Student: The target is phosphoribosylglycinamide formyltransferase 1 from Alphaproteobacteria: MPKRIILLTGEVEAPHLRELLVRHADGLNVEPVFDANGLHAAFAAGGIEETRLVAFLTSVIVPAGYLQALPGPAYNFHPGPPEYPGSYVAGFAIYEGAQEFGVTLHEMAVEVDTGPIVEVRRFPVEPGWKFQDLEAEAFRQVLQLFVDYSKHLATDDTPLPSGVEPWTGRPRTKAQAARLKGIEADMTEEEIVRRYRAFG

The starting binder is: MSERRRRLEEAREIVERLEERARRGDFSGSEEEYEALLEDLYELRDEDSDDEEYEELLYKAIMAFLFYERFLR

This is the structural model for those sequences.
Amino acid sequence: MPKRIILLTGEVEAPHLRELLVRHADGLNVEPVFDANGLHAAFAAGGIEETRLVAFLTSVIVPAGYLQALPGPAYNFHPGPPEYPGSYVAGFAIYEGAQEFGVTLHEMAVEVDTGPIVEVRRFPVEPGWKFQDLEAEAFRQVLQLFVDYSKHLATDDTPLPSGVEPWTGRPRTKAQAARLKGIEADMTEEEIVRRYRAFG
Amino acid sequence: MSERRRRLEEAREIVERLEERARRGDFSGSEEEYEALLEDLYELRDEDSDDEEYEELLYKAIMAFLFYERFLR
Repeated sequence: MPKRIILLTGEVEAPHLRELLVRHADGLNVEPVFDANGLHAAFAAGGIEETRLVAFLTSVIVPAGYLQALPGPAYNFHPGPPEYPGSYVAGFAIYEGAQEFGVTLHEMAVEVDTGPIVEVRRFPVEPGWKFQDLEAEAFRQVLQLFVDYSKHLATDDTPLPSGVEPWTGRPRTKAQAARLKGIEADMTEEEIVRRYRAFG
Repeated sequence: MSERRRRLEEAREIVERLEERARRGDFSGSEEEYEALLEDLYELRDEDSDDEEYEELLYKAIMAFLFYERFLR
């Protein structure tokens, strides 16, 4: 079992995700990390041979050298399905008229949202949803996914079975979303509504 | 019934009350109630690692709090 988990997440989530992990293993050190400087400090402190990295809803990029130094896979909880790697994924799904969405547990790799997939949990997109509705359901699903894997992550240093399906989408970016947030004088009412539902 | 079981029953009643308020759109005071509930549940950790009732309550309380903080504040 790992002796330390670096938990790369947000300040609000961290104490509660930490509790979901430590309840399974006496003496497990779960170390919250919120930014690149914290990540560097956590790796510089040593003990990497006994460390697992777990990322949950983070924008922090993990350097390839750090991933390679770990004794096993680092895991990321992505709030989108394999069709929607990258950023603003709920917005793009709404904009593109997706009828299904999901959340993904995967191994981290050098390129963001490219590593072998452990599990995808899919759910329908309901008619009339805006991106906030989709984000809310994705949050419920990805937290449930974290809960369901928390015992393994905390107690078992063997890799989770992975590669169950491929990433199929191109990464979506903040720049792409920014280009769709504007309203133009010759834009149809349909396109105005579409962009508002997707990016608000 | 044990003290831990009594505290878990109290936690369940709080969760049910907060869920009922949420169904009718009432989120007044919920953040403080969730924080107190979570503090109590975290003190009850380690009493039984197979306790499905504890796991369910812990998950519901964490989900409700994090959902509130992310989407309803």

Tutor: Every structure and effect on binding here comes from computation, not experiment.

Student: The first trial changes the binder's E to N at position 47 and S to P at 49, both in a loop. E47 has no steady contact, and S49 grazes target R23. Is predicted binding more or less avid?

Tutor: Less avid, it seems, so the start remains the baseline. N47 hydrogen-bonds to target D26, and P49 brushes target H24 and K151. These contacts don't explain the decline.

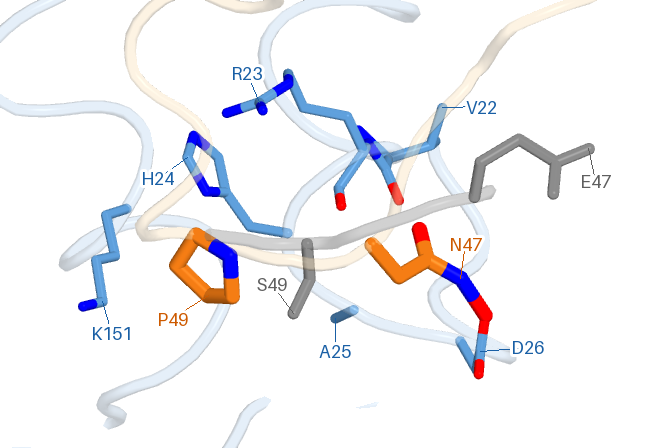
E to N at 47 and S to P at 49 are overlaid near target R23, H24, D26 and K151, with old side chains gray, new ones orange and target residues blue. Throughout, dashed lines are the polar contacts of just the one model drawn; the description keeps to bonds found in a majority of the models.

Student: Next come E to Q at 55 and R to Y at 70, in helix 3. The old residues form salt bridges with target R23 and E13, respectively. Does the variant outperform the baseline?

Tutor: No, it is predicted to underperform and is dropped. Both salt bridges become hydrogen bonds, and binder L58 leaves target L20. Lost charge attraction may contribute.

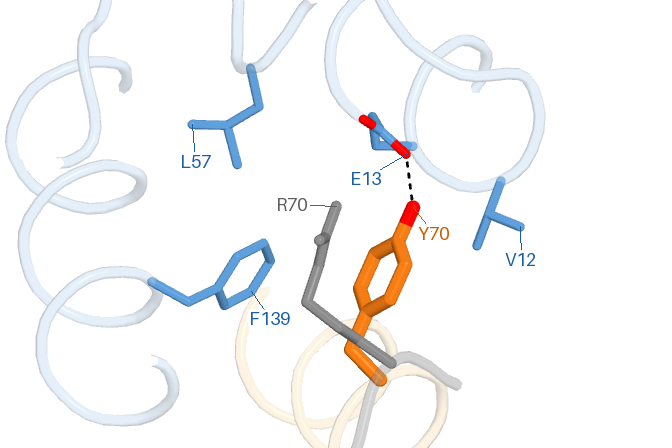
R to Y at 70 appears with target V12, E13 and F139.

Student: Take Y to A at 59 and R to I at 70. Y59, in helix 3, hydrogen-bonds to target Q144 and lies against V147; R70 pairs with target E13. Stronger or weaker predicted binding?

Tutor: Weaker, so the baseline stays. A59 reaches only target V147, while I70 touches target E13 and F139 without a salt bridge. Losing the ring and the polar interactions probably costs grip.

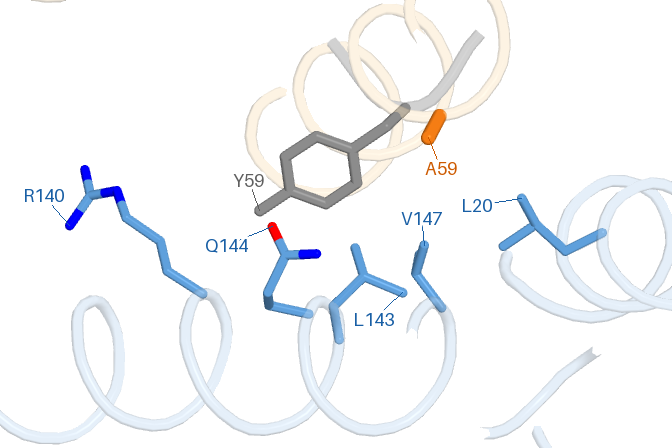
Y to A at 59 appears with target L143, Q144 and V147.

Student: Estimate the effect of L to Y at 38, in helix 2, and D to F at 46, in the loop. The originals just skim target H16 and R23, respectively.

Tutor: They likely impair binding severely and are discarded. No reliable pose is predicted, so contacts can't tell us why.

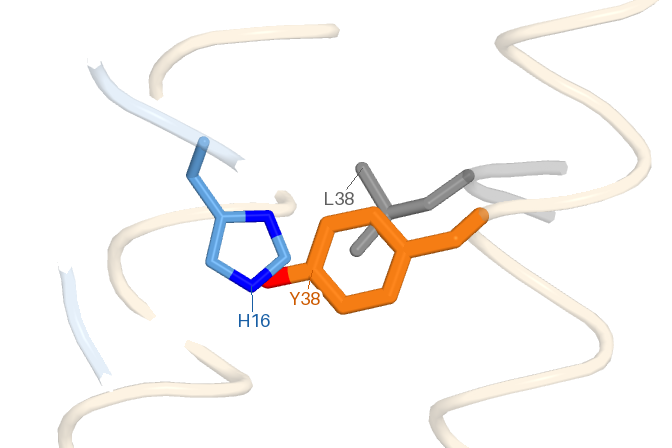
L to Y at 38 appears with target H16.

Student: Do S to I at 30, E to N at 47 and M to E at 63 leave binding intact? Of the old residues, only M63 in helix 3 has steady contacts, with target F139, R140 and L143.

Tutor: Yes, and predicted binding improves, making this the baseline. N47 hydrogen-bonds to the target's D26 and V22 backbone, E63 keeps only target L143, and I30 makes no lasting contact. Removing a negative charge near D26 may help, but N47 also featured in the first trial's decline, so it can't take sole credit.

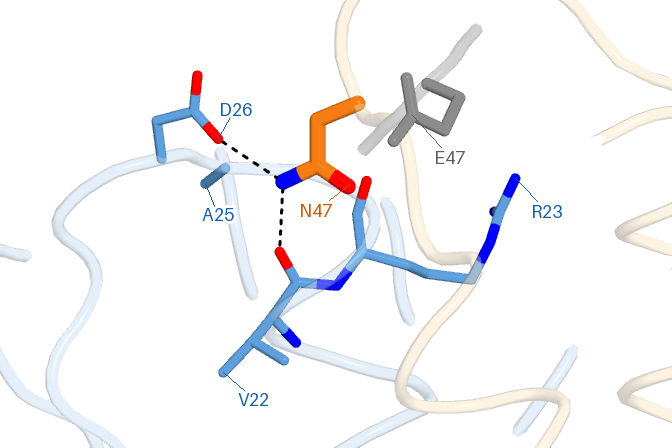
E to N at 47 is overlaid near target V22, R23 and D26.

Student: Now R to P at 45, E to L at 63 and R to M at 70. Loop residue R45 pairs with target E19, E63 touches target L143, and R70 pairs with target E13. Is modelled binding more or less avid?

Tutor: Apparently neither, and the baseline stands. Both salt bridges go, but L63 rests against target F139, R140 and L143, and M70 against target E13 and F139. Added nonpolar packing may offset the losses.

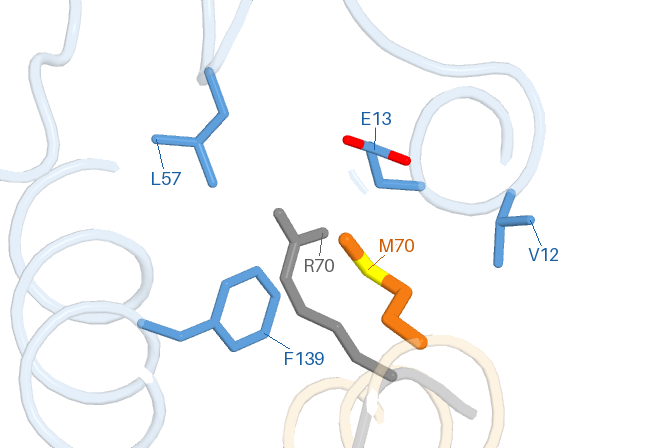
R to M at 70 appears with target V12, E13 and F139.

Student: What about Y to E at 42 and N to E at 47? Y42, in helix 2, hydrogen-bonds to target H16 and touches E19; N47 bonds to target V22 and D26. Does this beat the baseline?

Tutor: No, it is predicted to fall far short and is set aside. E42 has no steady contact, and E47 sits near target D26. Losing the ring while placing acids near target acids is a plausible cause.

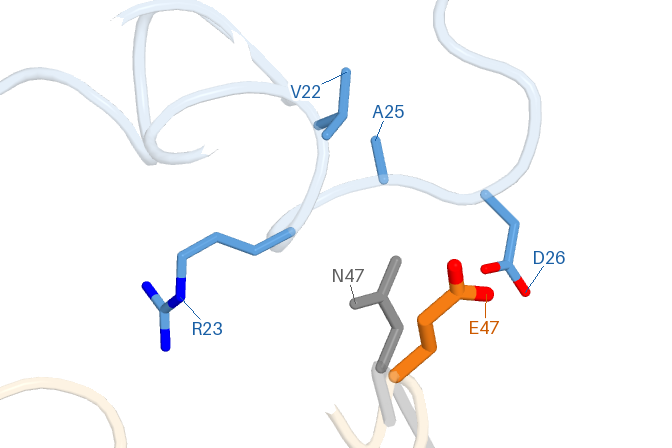
N to E at 47 appears with target V22, R23 and D26.

Student: Consider A to R at 22, in helix 1, and R to K at 73, the binder's last residue. Neither original steadily touches the target. Stronger or weaker?

Tutor: Stronger, by prediction, and both are kept. Neither new residue makes steady contact, but binder E63 gains a salt bridge with target R140, and binder L58 regains target L20. Any effect is presumably indirect.

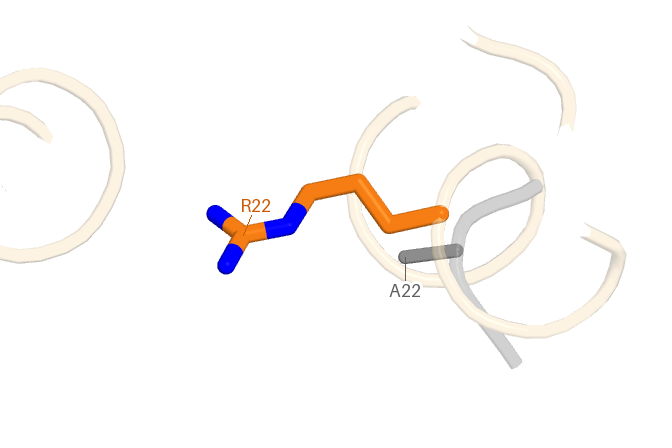
A to R at 22 appears with no target residue close enough to draw.

Student: How would you rate F to L at 27 with E to D at 55? F27, in a loop, has no regular target partner, while E55 lies against target R23 and pairs with its charge.

Tutor: They likely improve binding, the prediction says, giving a new baseline. D55 keeps the salt bridge, L27 stays off the interface, and binder N47 regains packing with target R23 and a hydrogen bond to D26. The shorter acid may let the loop settle around R23, though neither mutation is tested alone.

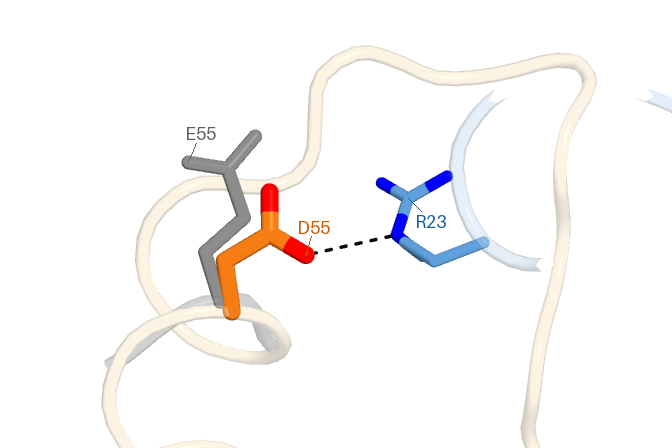
E to D at 55 appears with target R23.

Student: Does binding survive S to P at 49, A to G at 64 and F to Y at 65? S49 has a backbone hydrogen bond with target R23. In helix 3, A64 has no steady contact and F65 leans on target H16.

Tutor: Yes, predicted binding is essentially untouched, and the baseline stays. Y65 still meets H16. P49 only grazes R23, but binder D48 picks up a backbone hydrogen bond there, perhaps compensating.

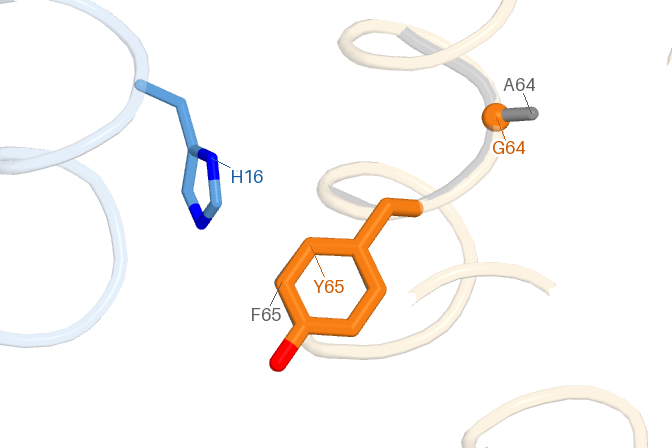
F to Y at 65 and A to G at 64 appear with target H16.

Student: Then L to N at 38 and S to Q at 49, where L38 skims target H16 and S49 bonds to target R23. More or less avid in the prediction?

Tutor: Far less avid, it seems, so neither is kept. Neither new residue holds a contact, and binder Y42 loses target H16 and E19. L38 may help position Y42, which would also fit the decline with tyrosine at 38.

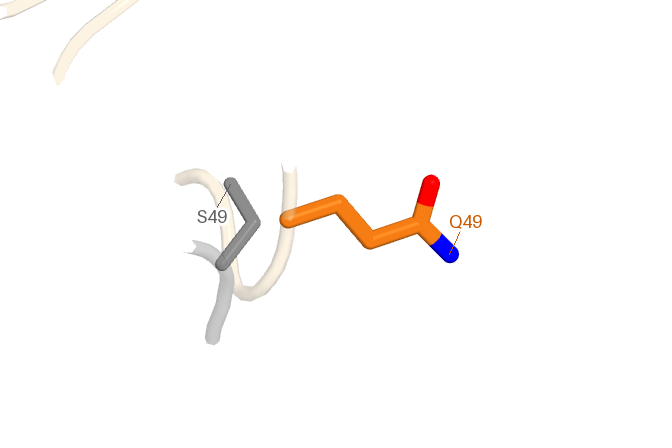
S to Q at 49 is overlaid with no target residue close enough to draw.

Student: Suppose we have Y to Q at 42, R to L at 45 and Y to F at 59. The originals make polar contacts with target H16, E19 and Q144, respectively. Does that outperform the baseline?

Tutor: No, it is predicted to do much worse and is dropped. Without a dependable pose, I can only suspect that altering those polar groups together removes too much anchoring.

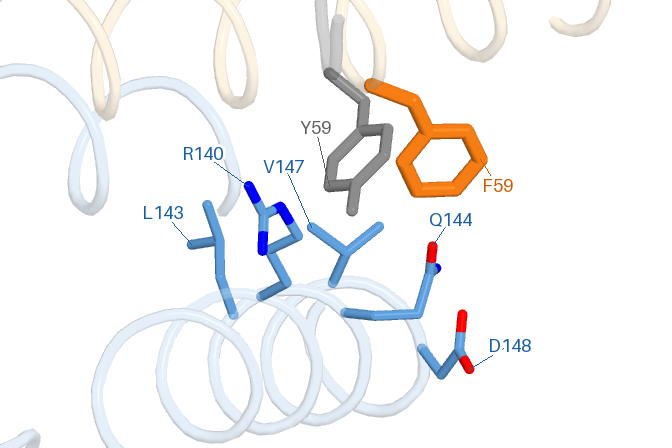
Y to F at 59 is laid onto the earlier pose near target L143, Q144 and V147.

Student: And S to D at 49 with L to S at 66? S49 bonds to target R23, and L66, in helix 3, nestles among target V12, E13, H16 and F139. Stronger or weaker?

Tutor: Much weaker in the prediction, so the baseline holds. The pose is too uncertain to read, but small, polar serine probably cannot fill leucine's place. The aspartate may also contribute.

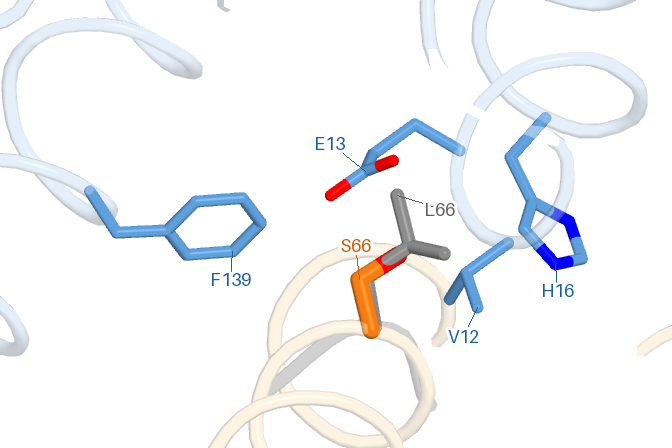
L to S at 66 appears with target V12, E13, H16 and F139.

Student: What is your estimate for Y to L at 59 and I to T at 62? Y59 covers target L143, Q144 and V147, and I62, a turn along, contacts target H16 and L20.

Tutor: They are expected to impair binding greatly and aren't adopted. L59 retains only target V147, T62 hardly reaches its partners, and the binder's loop loses hydrogen bonds. The substitutes probably leave this largely nonpolar surface poorly covered.

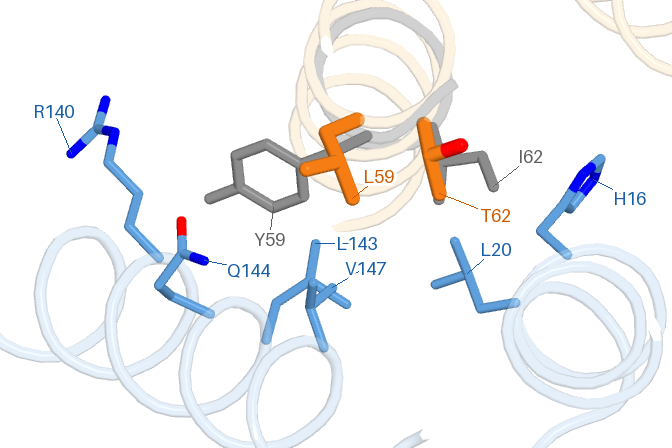
Y to L at 59 and I to T at 62 appear with target H16, L20, Q144 and V147.

Student: Do I to V at 14 and F to Y at 65 preserve binding? I14, in helix 1, has no stable target contact, and F65 rests on target H16.

Tutor: Yes, computed binding is about the same, and the baseline is retained. V14 stays off the interface, and Y65 keeps H16, suggesting that either ring serves.

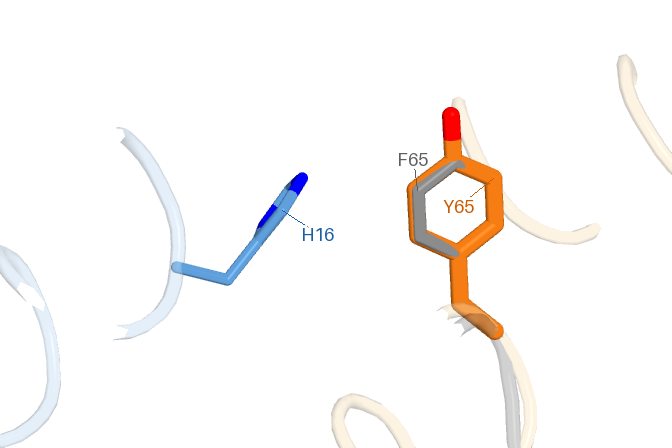
F to Y at 65 appears with target H16.

Student: Which design is best overall?

Tutor: The one carrying A to R at 22, F to L at 27, S to I at 30, E to N at 47, E to D at 55, M to E at 63 and R to K at 73. It has a confidently modelled interface and is predicted to bind far better than the start: MSERRRRLEEAREIVERLEERRRRGDLSGIEEEYEALLEDLYELRDNDSDDEEYDELLYKAIEAFLFYERFLK

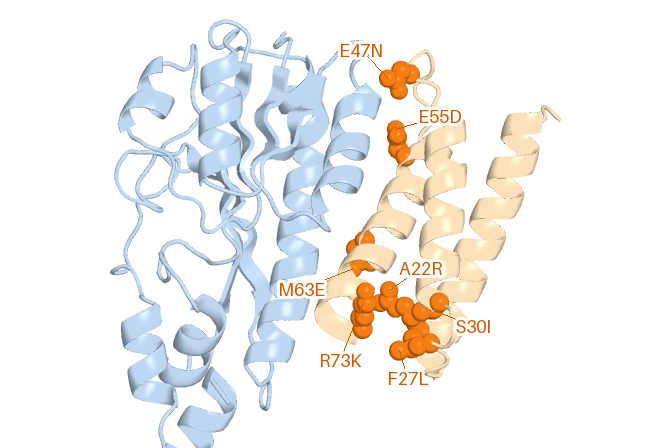
The final complex shows the target in pale blue, the binder in pale orange and the changed side chains as orange spheres.

Student: What does this target want from a binder?

Tutor: The predictions favor a hydrophobic face on helix 3: Y59 against target L143, Q144 and V147, I62 against target H16 and L20, and L66 between target V12 and F139. Position 65 accepts F or Y. On helix 2, they favor Y42 at target H16, with leucine at 38.

Around that core, they favor complementary polar groups: acids at 55 and 63 for target R23 and R140, and neutral N47 beside target D26. Arginines at 45 and 70 pair with target E19 and E13, though packing may substitute. Since the mutations come in groups, individual roles remain inferences, but the predictions argue against acids at 42 and 47, replacing L38, and shrinking the side chains at 59, 62 and 66.